Biochemist: The target is a PilZ domain-containing protein from Rhizobiaceae: MADQQRKIVINLPRAPRPDETVGLNIITGPLPLGAEIRFRTAAGHFIGSAVPFGRTDPDKQLVFQLSLSGRDIDGSLLEIFADMLDAGSSLPRAPNEHELVSVTAWIVQK

The starting minibinder has 66 residues: DPFVDMLESMLKHLKELMERLGVVAILRVEVKPDHATVLVRDKDDKDYLIYIDFEGGTMTFQRAPQ

Computed backbone of the complex, before any changes:
């Protein structure tokens, strides 16, 4: 279980309303082309994937943005799970702290 | 020609992603100088939003609202 995914816990300032969107800002280290980091909720619902694109820079962190509907979040504690597929592999593993550097979240107010 | 090589690589990555998702239709394509957005539909009638950041060298995909 822990070998195949990494749990990320984010404290939101409040429970989002069902009609609100929660933005995610995801920072990774350099990722080789063909790699993928997949994100899902604690209930197992797919949030989205982060994939390197184009030419890679082995010295540059990557920034991805994804979003969640507030209806998919219960309370103010957001639990997200991430797994990684290495290039050419179908076997998921947990990304390490150099591969998945941070995940932050905010409520998009309407 | 480095520009053509970049375009071919971009199209290859998109094609591979669309094949993996089982895409049967491209519903919308928007291309701006710094990013592209592609709305697609898979064989199970599920829509996905693919977002490409040319400047950042990143791509995301996620379920689109229907």

Where do they meet?

Structural biologist: Every structure and binding outcome here is a computational prediction, not a measurement. The binder's strand 4 pairs with a target strand through backbone hydrogen bonds to target Ser49, Val51 and Phe53. Binder helix 1 lies alongside, reaching target Leu33, Glu36 and Phe53. Each design is made from, and compared with, the best so far, called the reference.

Biochemist: What happens to the starting binder with p.Arg20Asn and p.Thr60Trp?

Structural biologist: Arg20 in helix 1 forms a salt bridge with target Glu36, and Thr60 in strand 4 rests on target Phe64 and Leu66. The design ranks far lower. It has no reliable modelled placement, so lost charge and added bulk are only possible causes.

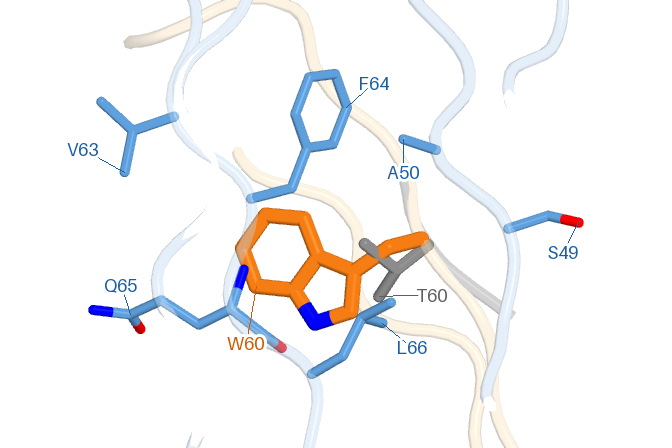
The p.Thr60Trp site, with the old side chain gray, the new one orange, and target residues including Phe64 and Leu66 blue. Here and below, any dashes link polar atoms that lie close in one sampled model; only those that persist from model to model count as bonds in the text.

Biochemist: And p.Gly57Ile?

Structural biologist: Gly57 in strand 4 makes the backbone bond to target Phe53. Predicted affinity decreases. Isoleucine keeps that bond and adds packing against target Phe53 and Gly54, so the contacts don't explain the decline.

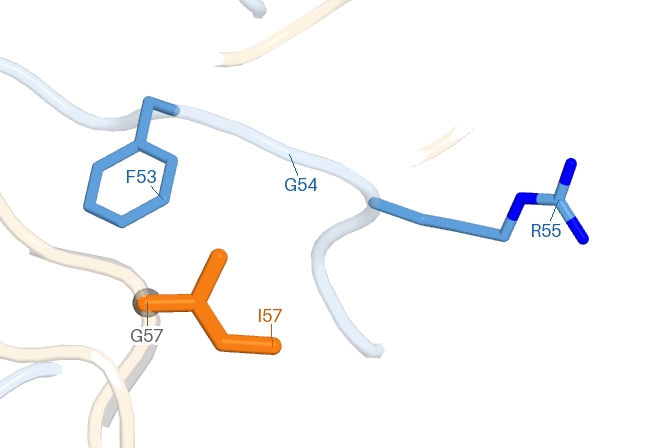
The p.Gly57Ile site beside target Phe53, Gly54 and Arg55.

Biochemist: What about p.Phe61Ala?

Structural biologist: Phe61 in strand 4 touches target Glu36, Phe46 and Ser49. This design is predicted to bind much more tightly and becomes the reference. Alanine retains the backbone bond to target Ser49. Binder Met6 now meets target Phe53, while binder Ser9 and His13 bond to the backbone of target Gly54 and Gly34, respectively. Removing the ring probably lets helix 1 settle closer.

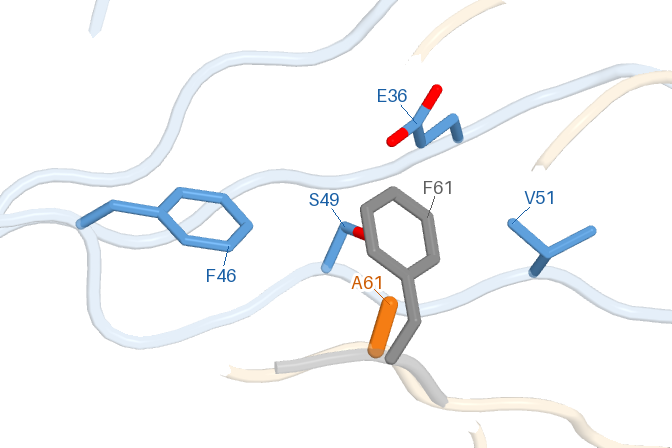
The p.Phe61Ala site with target Glu36, Phe46 and Ser49.

Biochemist: How do p.Ile52Trp and p.Thr58Ile fare together?

Structural biologist: Ile52 in strand 3 contacts target Phe53, and Thr58 in strand 4 contacts target Leu62 and Phe64. The pair ranks lower. Those contacts persist and Ile58 adds target Ala50 and Val51, but binder His13, Leu17 and Met59 each lose an interaction. Crowding is plausible, though neither replacement can be singled out.

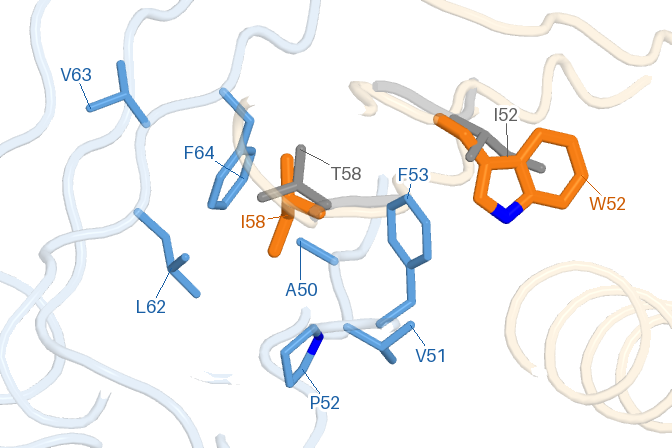
The p.Ile52Trp and p.Thr58Ile sites with target Phe53, Leu62 and Phe64.

Biochemist: What does p.Leu17Phe do?

Structural biologist: Leu17 in helix 1 leans on target Val51. Predicted affinity is about the same, so the reference stays. The ring also reaches target Ser49, but binder Thr58 loses target Phe64, and the gains and losses may cancel.

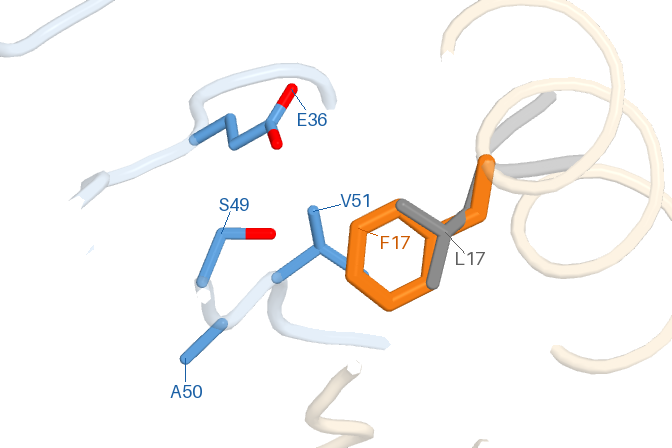
The p.Leu17Phe site near target Ser49 and Val51.

Biochemist: And p.Arg63Pro?

Structural biologist: Arg63 in strand 4 only grazes target Phe46 and Ile47. The design ranks higher and is the new reference. Proline sits against target Phe46, where its compact nonpolar ring probably suits the aromatic surface better than a flexible, charged chain.

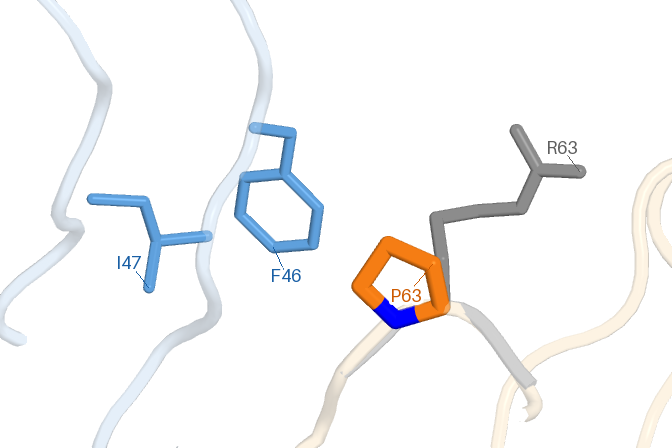
The p.Arg63Pro site beside target Phe46 and Ile47.

Biochemist: What about p.Ser9Thr with p.Ala61Gln?

Structural biologist: Ser9 in helix 1 bonds to the backbone of target Gly54, and Ala61 pairs with target Ser49. Predicted affinity decreases sharply. Thr9 merely touches target Gly54. Gln61 adds hydrogen bonds to target Glu36 and Ser49, yet binder Met6, His13 and Leu17 lose contacts. The longer side chain may displace the helix, although threonine could contribute.

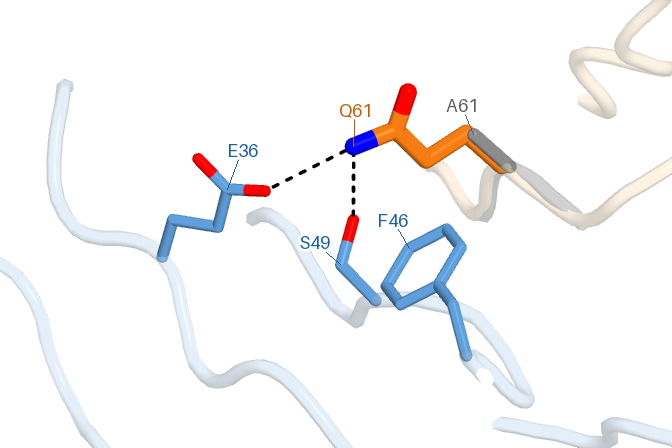
The p.Ala61Gln site with target Glu36, Phe46 and Ser49.

Biochemist: And p.Asp45Gly?

Structural biologist: Asp45 in strand 3 has no lasting contact with the target. The ranking is essentially unchanged, and aspartate stays. Glycine makes no contact either, presumably because the position is too distant.

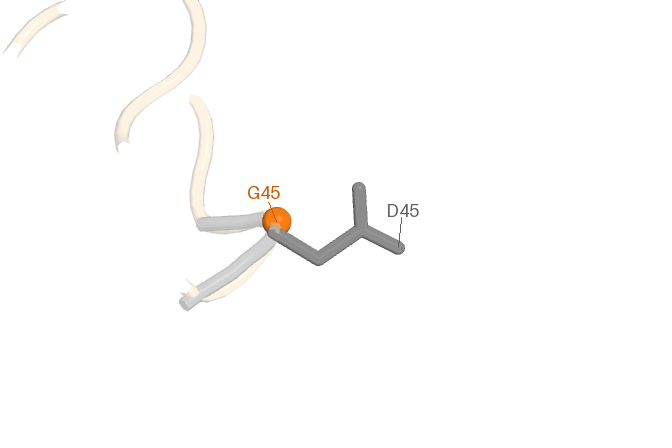
The p.Asp45Gly site, with no target residue close enough to draw.

Biochemist: How does p.Arg20Val fare?

Structural biologist: Arg20 lies against target Glu36 and forms the salt bridge. The design is predicted to bind much more weakly. Valine, short and uncharged, makes no stable target contact, which suggests that the charge pair is an important anchor for the helix.

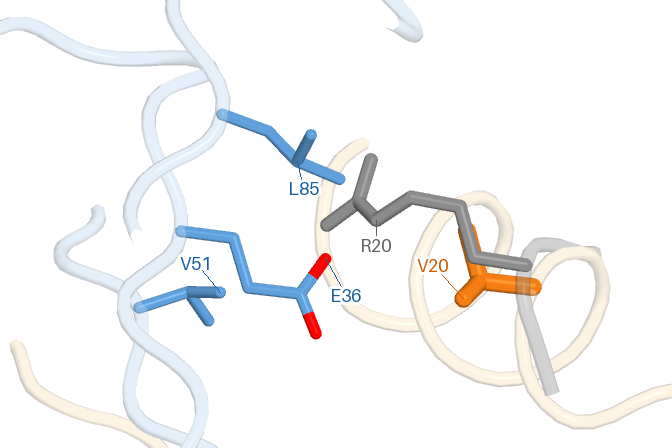
The p.Arg20Val site with target Glu36, Val51 and Leu85.

Biochemist: What about p.Tyr48Leu with p.Ile52Ala?

Structural biologist: Both are in strand 3, Tyr48 against target Phe46 and Ile52 against target Phe53. Predicted affinity increases, making this the reference. Leu48 hardly reaches target Phe46, while Ala52 still touches target Phe53. Binder Phe54 now meets that ring too, and Met59 regains target Val51. Smaller side chains may let their neighbours fit better, but the credit belongs to the pair.

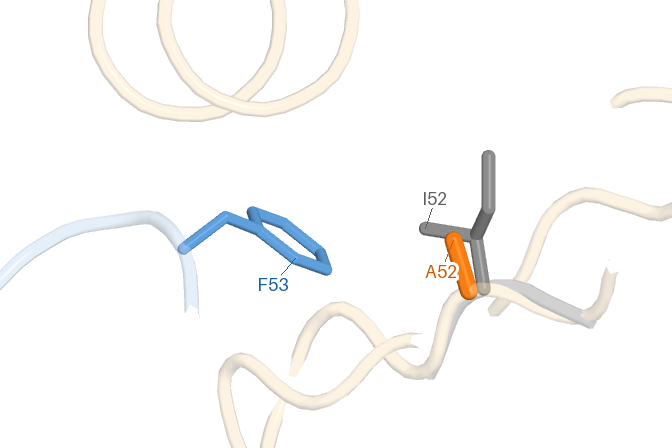
The p.Ile52Ala site beside target Phe53.

Biochemist: And p.Leu21Ala?

Structural biologist: Leu21 in helix 1 touches target Phe46. The design ranks about level with the reference, which stays. Alanine gives up the contact, so that packing seems dispensable.

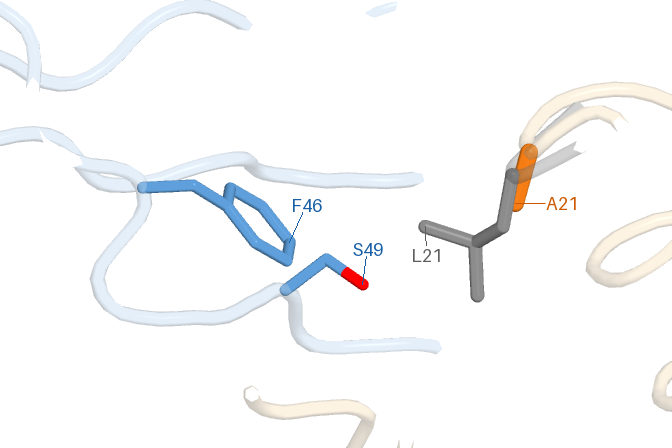
The p.Leu21Ala site near target Phe46 and Ser49.

Biochemist: What does p.Ser9Pro do?

Structural biologist: Ser9 supplies the hydrogen bond to target Gly54. This design is predicted to bind more weakly. The bond disappears, and binder Met6 loses target Phe53. Proline lacks both a hydroxyl and a backbone amide hydrogen, so it may also distort the helix.

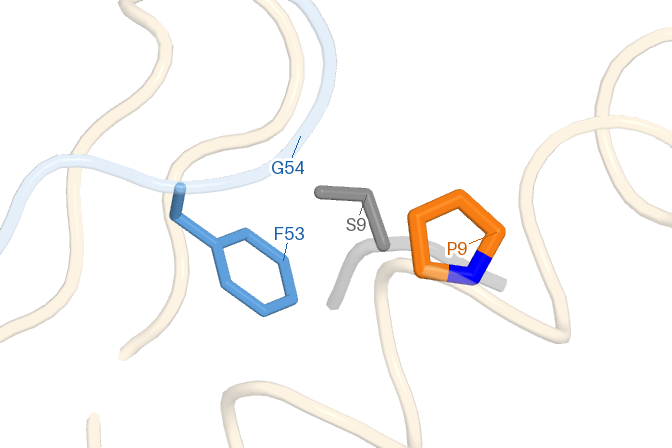
The p.Ser9Pro site with target Phe53 and Gly54.

Biochemist: And p.Met59Leu?

Structural biologist: Met59 in strand 4 pairs with the backbone of target Val51 and nestles against target Val51 and Phe53. Predicted affinity holds steady, and methionine is retained. Leucine makes the same contacts, so either hydrophobic chain appears to serve.

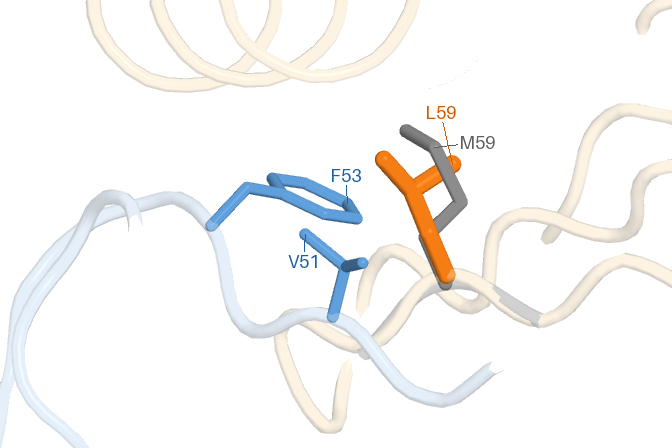
The p.Met59Leu site beside target Val51 and Phe53.

Biochemist: What about p.Ala61Trp?

Structural biologist: Ala61 makes only its backbone bond to target Ser49. The design ranks far lower. Tryptophan keeps the bond and presses on target Phe46 and Ser49, but binder His13, Leu17 and Leu21 all lose contacts. The large ring probably wedges helix 1 away, consistent with the phenylalanine and glutamine designs.

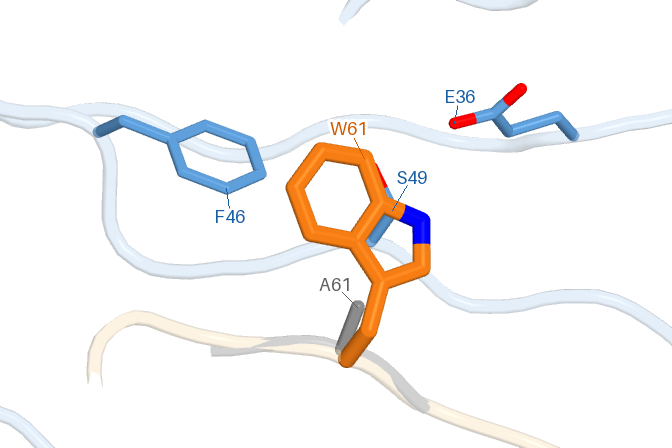
The p.Ala61Trp site with target Glu36, Phe46 and Ser49.

Biochemist: How do p.Asp53Phe and p.Phe54Leu fare?

Structural biologist: Binder Asp53 in strand 3 brushes target Phe53, and binder Phe54, in the following loop, rests against it. Predicted affinity changes little, so neither is kept. The new residues make much the same contacts, which may explain this, although binder Gln62 loses its bond to the backbone of target Ser67.

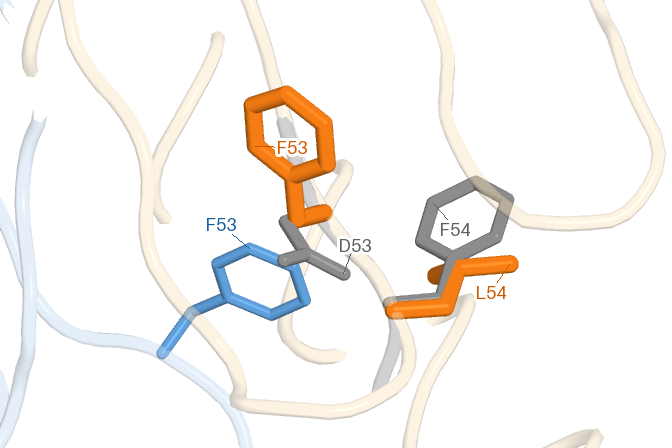
The binder's p.Asp53Phe and p.Phe54Leu sites near target Phe53.

Biochemist: And p.Gly57Glu with p.Thr60Val?

Structural biologist: Gly57 pairs with target Phe53, and Thr60 lies on target Leu66 and Phe64. The ranking is similar, and the reference stands. Both keep their contacts. Glu57 adds packing and a bond to the backbone of target Arg55, and Val60 adds target Ala50. Binder Phe54 loses target Phe53, perhaps offsetting these gains.

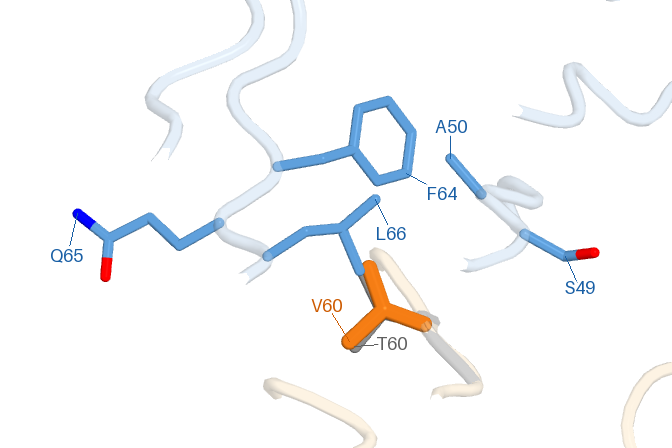
The p.Thr60Val site with target Ala50, Phe64 and Leu66.

Biochemist: What about p.Gly56Ser with p.Gln62Met?

Structural biologist: Gly56, in a loop, skims target Leu62. Gln62 in strand 4 touches target Leu66 and hydrogen-bonds to target Ser67. The design is predicted to bind about as tightly and is not carried forward. Ser56 remains peripheral, while Met62 keeps the packing without the bonds, suggesting that they add little.

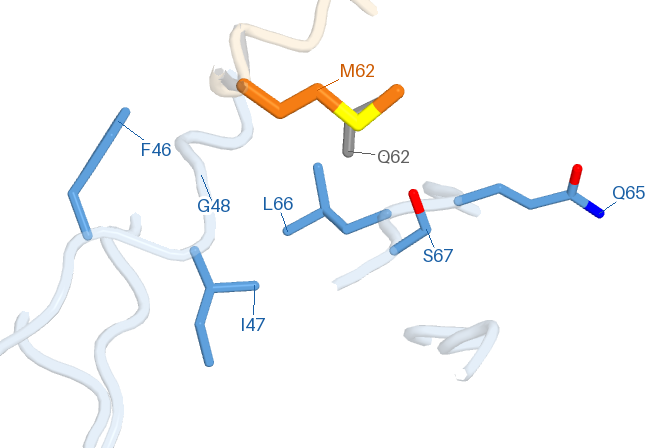
The p.Gln62Met site beside target Leu66 and Ser67.

Biochemist: And p.His13Asn?

Structural biologist: His13 in helix 1 contacts target Leu33 and Phe53. Predicted affinity decreases. Asparagine reaches only the latter, binder Met6 loses that same ring, and Ser9 loses its bond to target Gly54. The histidine ring probably helps seat this part of the helix.

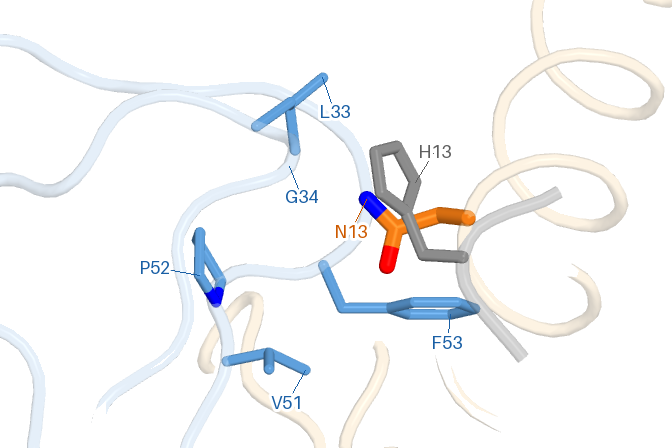
The p.His13Asn site with target Leu33, Gly34 and Phe53.

Biochemist: What does p.Ala52Tyr do?

Structural biologist: Ala52 touches target Phe53. The design is predicted to bind far more weakly. Tyrosine keeps that contact, but binder Ser9, His13 and Leu17 lose target Gly54, Leu33 and Val51, respectively. Bulk here likely dislodges the helix, as it may in the tryptophan design.

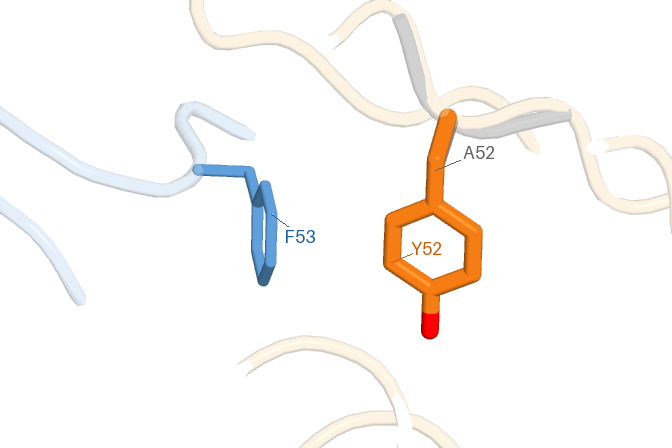
The p.Ala52Tyr site beside target Phe53.

Biochemist: Which design ranks highest overall?

Structural biologist: The one combining p.Tyr48Leu, p.Ile52Ala, p.Phe61Ala and p.Arg63Pro, which ranks far above the start and has a confidently predicted interface: DPFVDMLESMLKHLKELMERLGVVAILRVEVKPDHATVLVRDKDDKDLLIYADFEGGTMTAQPAPQ

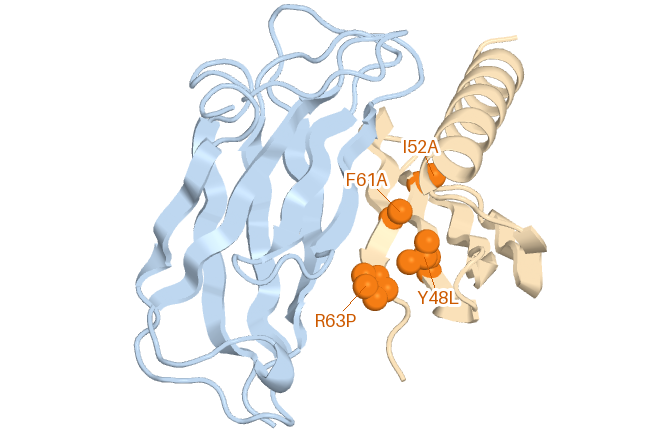
The final complex, with the target pale blue, the binder pale orange and side chains that differ from the start as orange spheres.

Biochemist: So what does this target want from a binder?

Structural biologist: The predictions favor a strand paired through binder positions 57, 59 and 61, with a helix seated closely beside it. On that helix, they favor arginine at 20 for target Glu36, histidine at 13 for target Leu33 and Phe53, and serine at 9 for the backbone of target Gly54. Nonpolar binder residues at 6, 10, 17, 54 and 59 cover target Val51 and Phe53. Threonines at 58 and 60 lie across target Leu62, Phe64 and Leu66, and proline at 63 suits target Phe46.

They also favor alanine at binder positions 61 and 52, the latter introduced together with leucine at 48. They disfavor bulk at 52 or 61, proline at 9, asparagine at 13, isoleucine at 57 and loss of the salt bridge. A larger side chain's extra contacts tend not to raise predicted affinity when they cost the helix its own.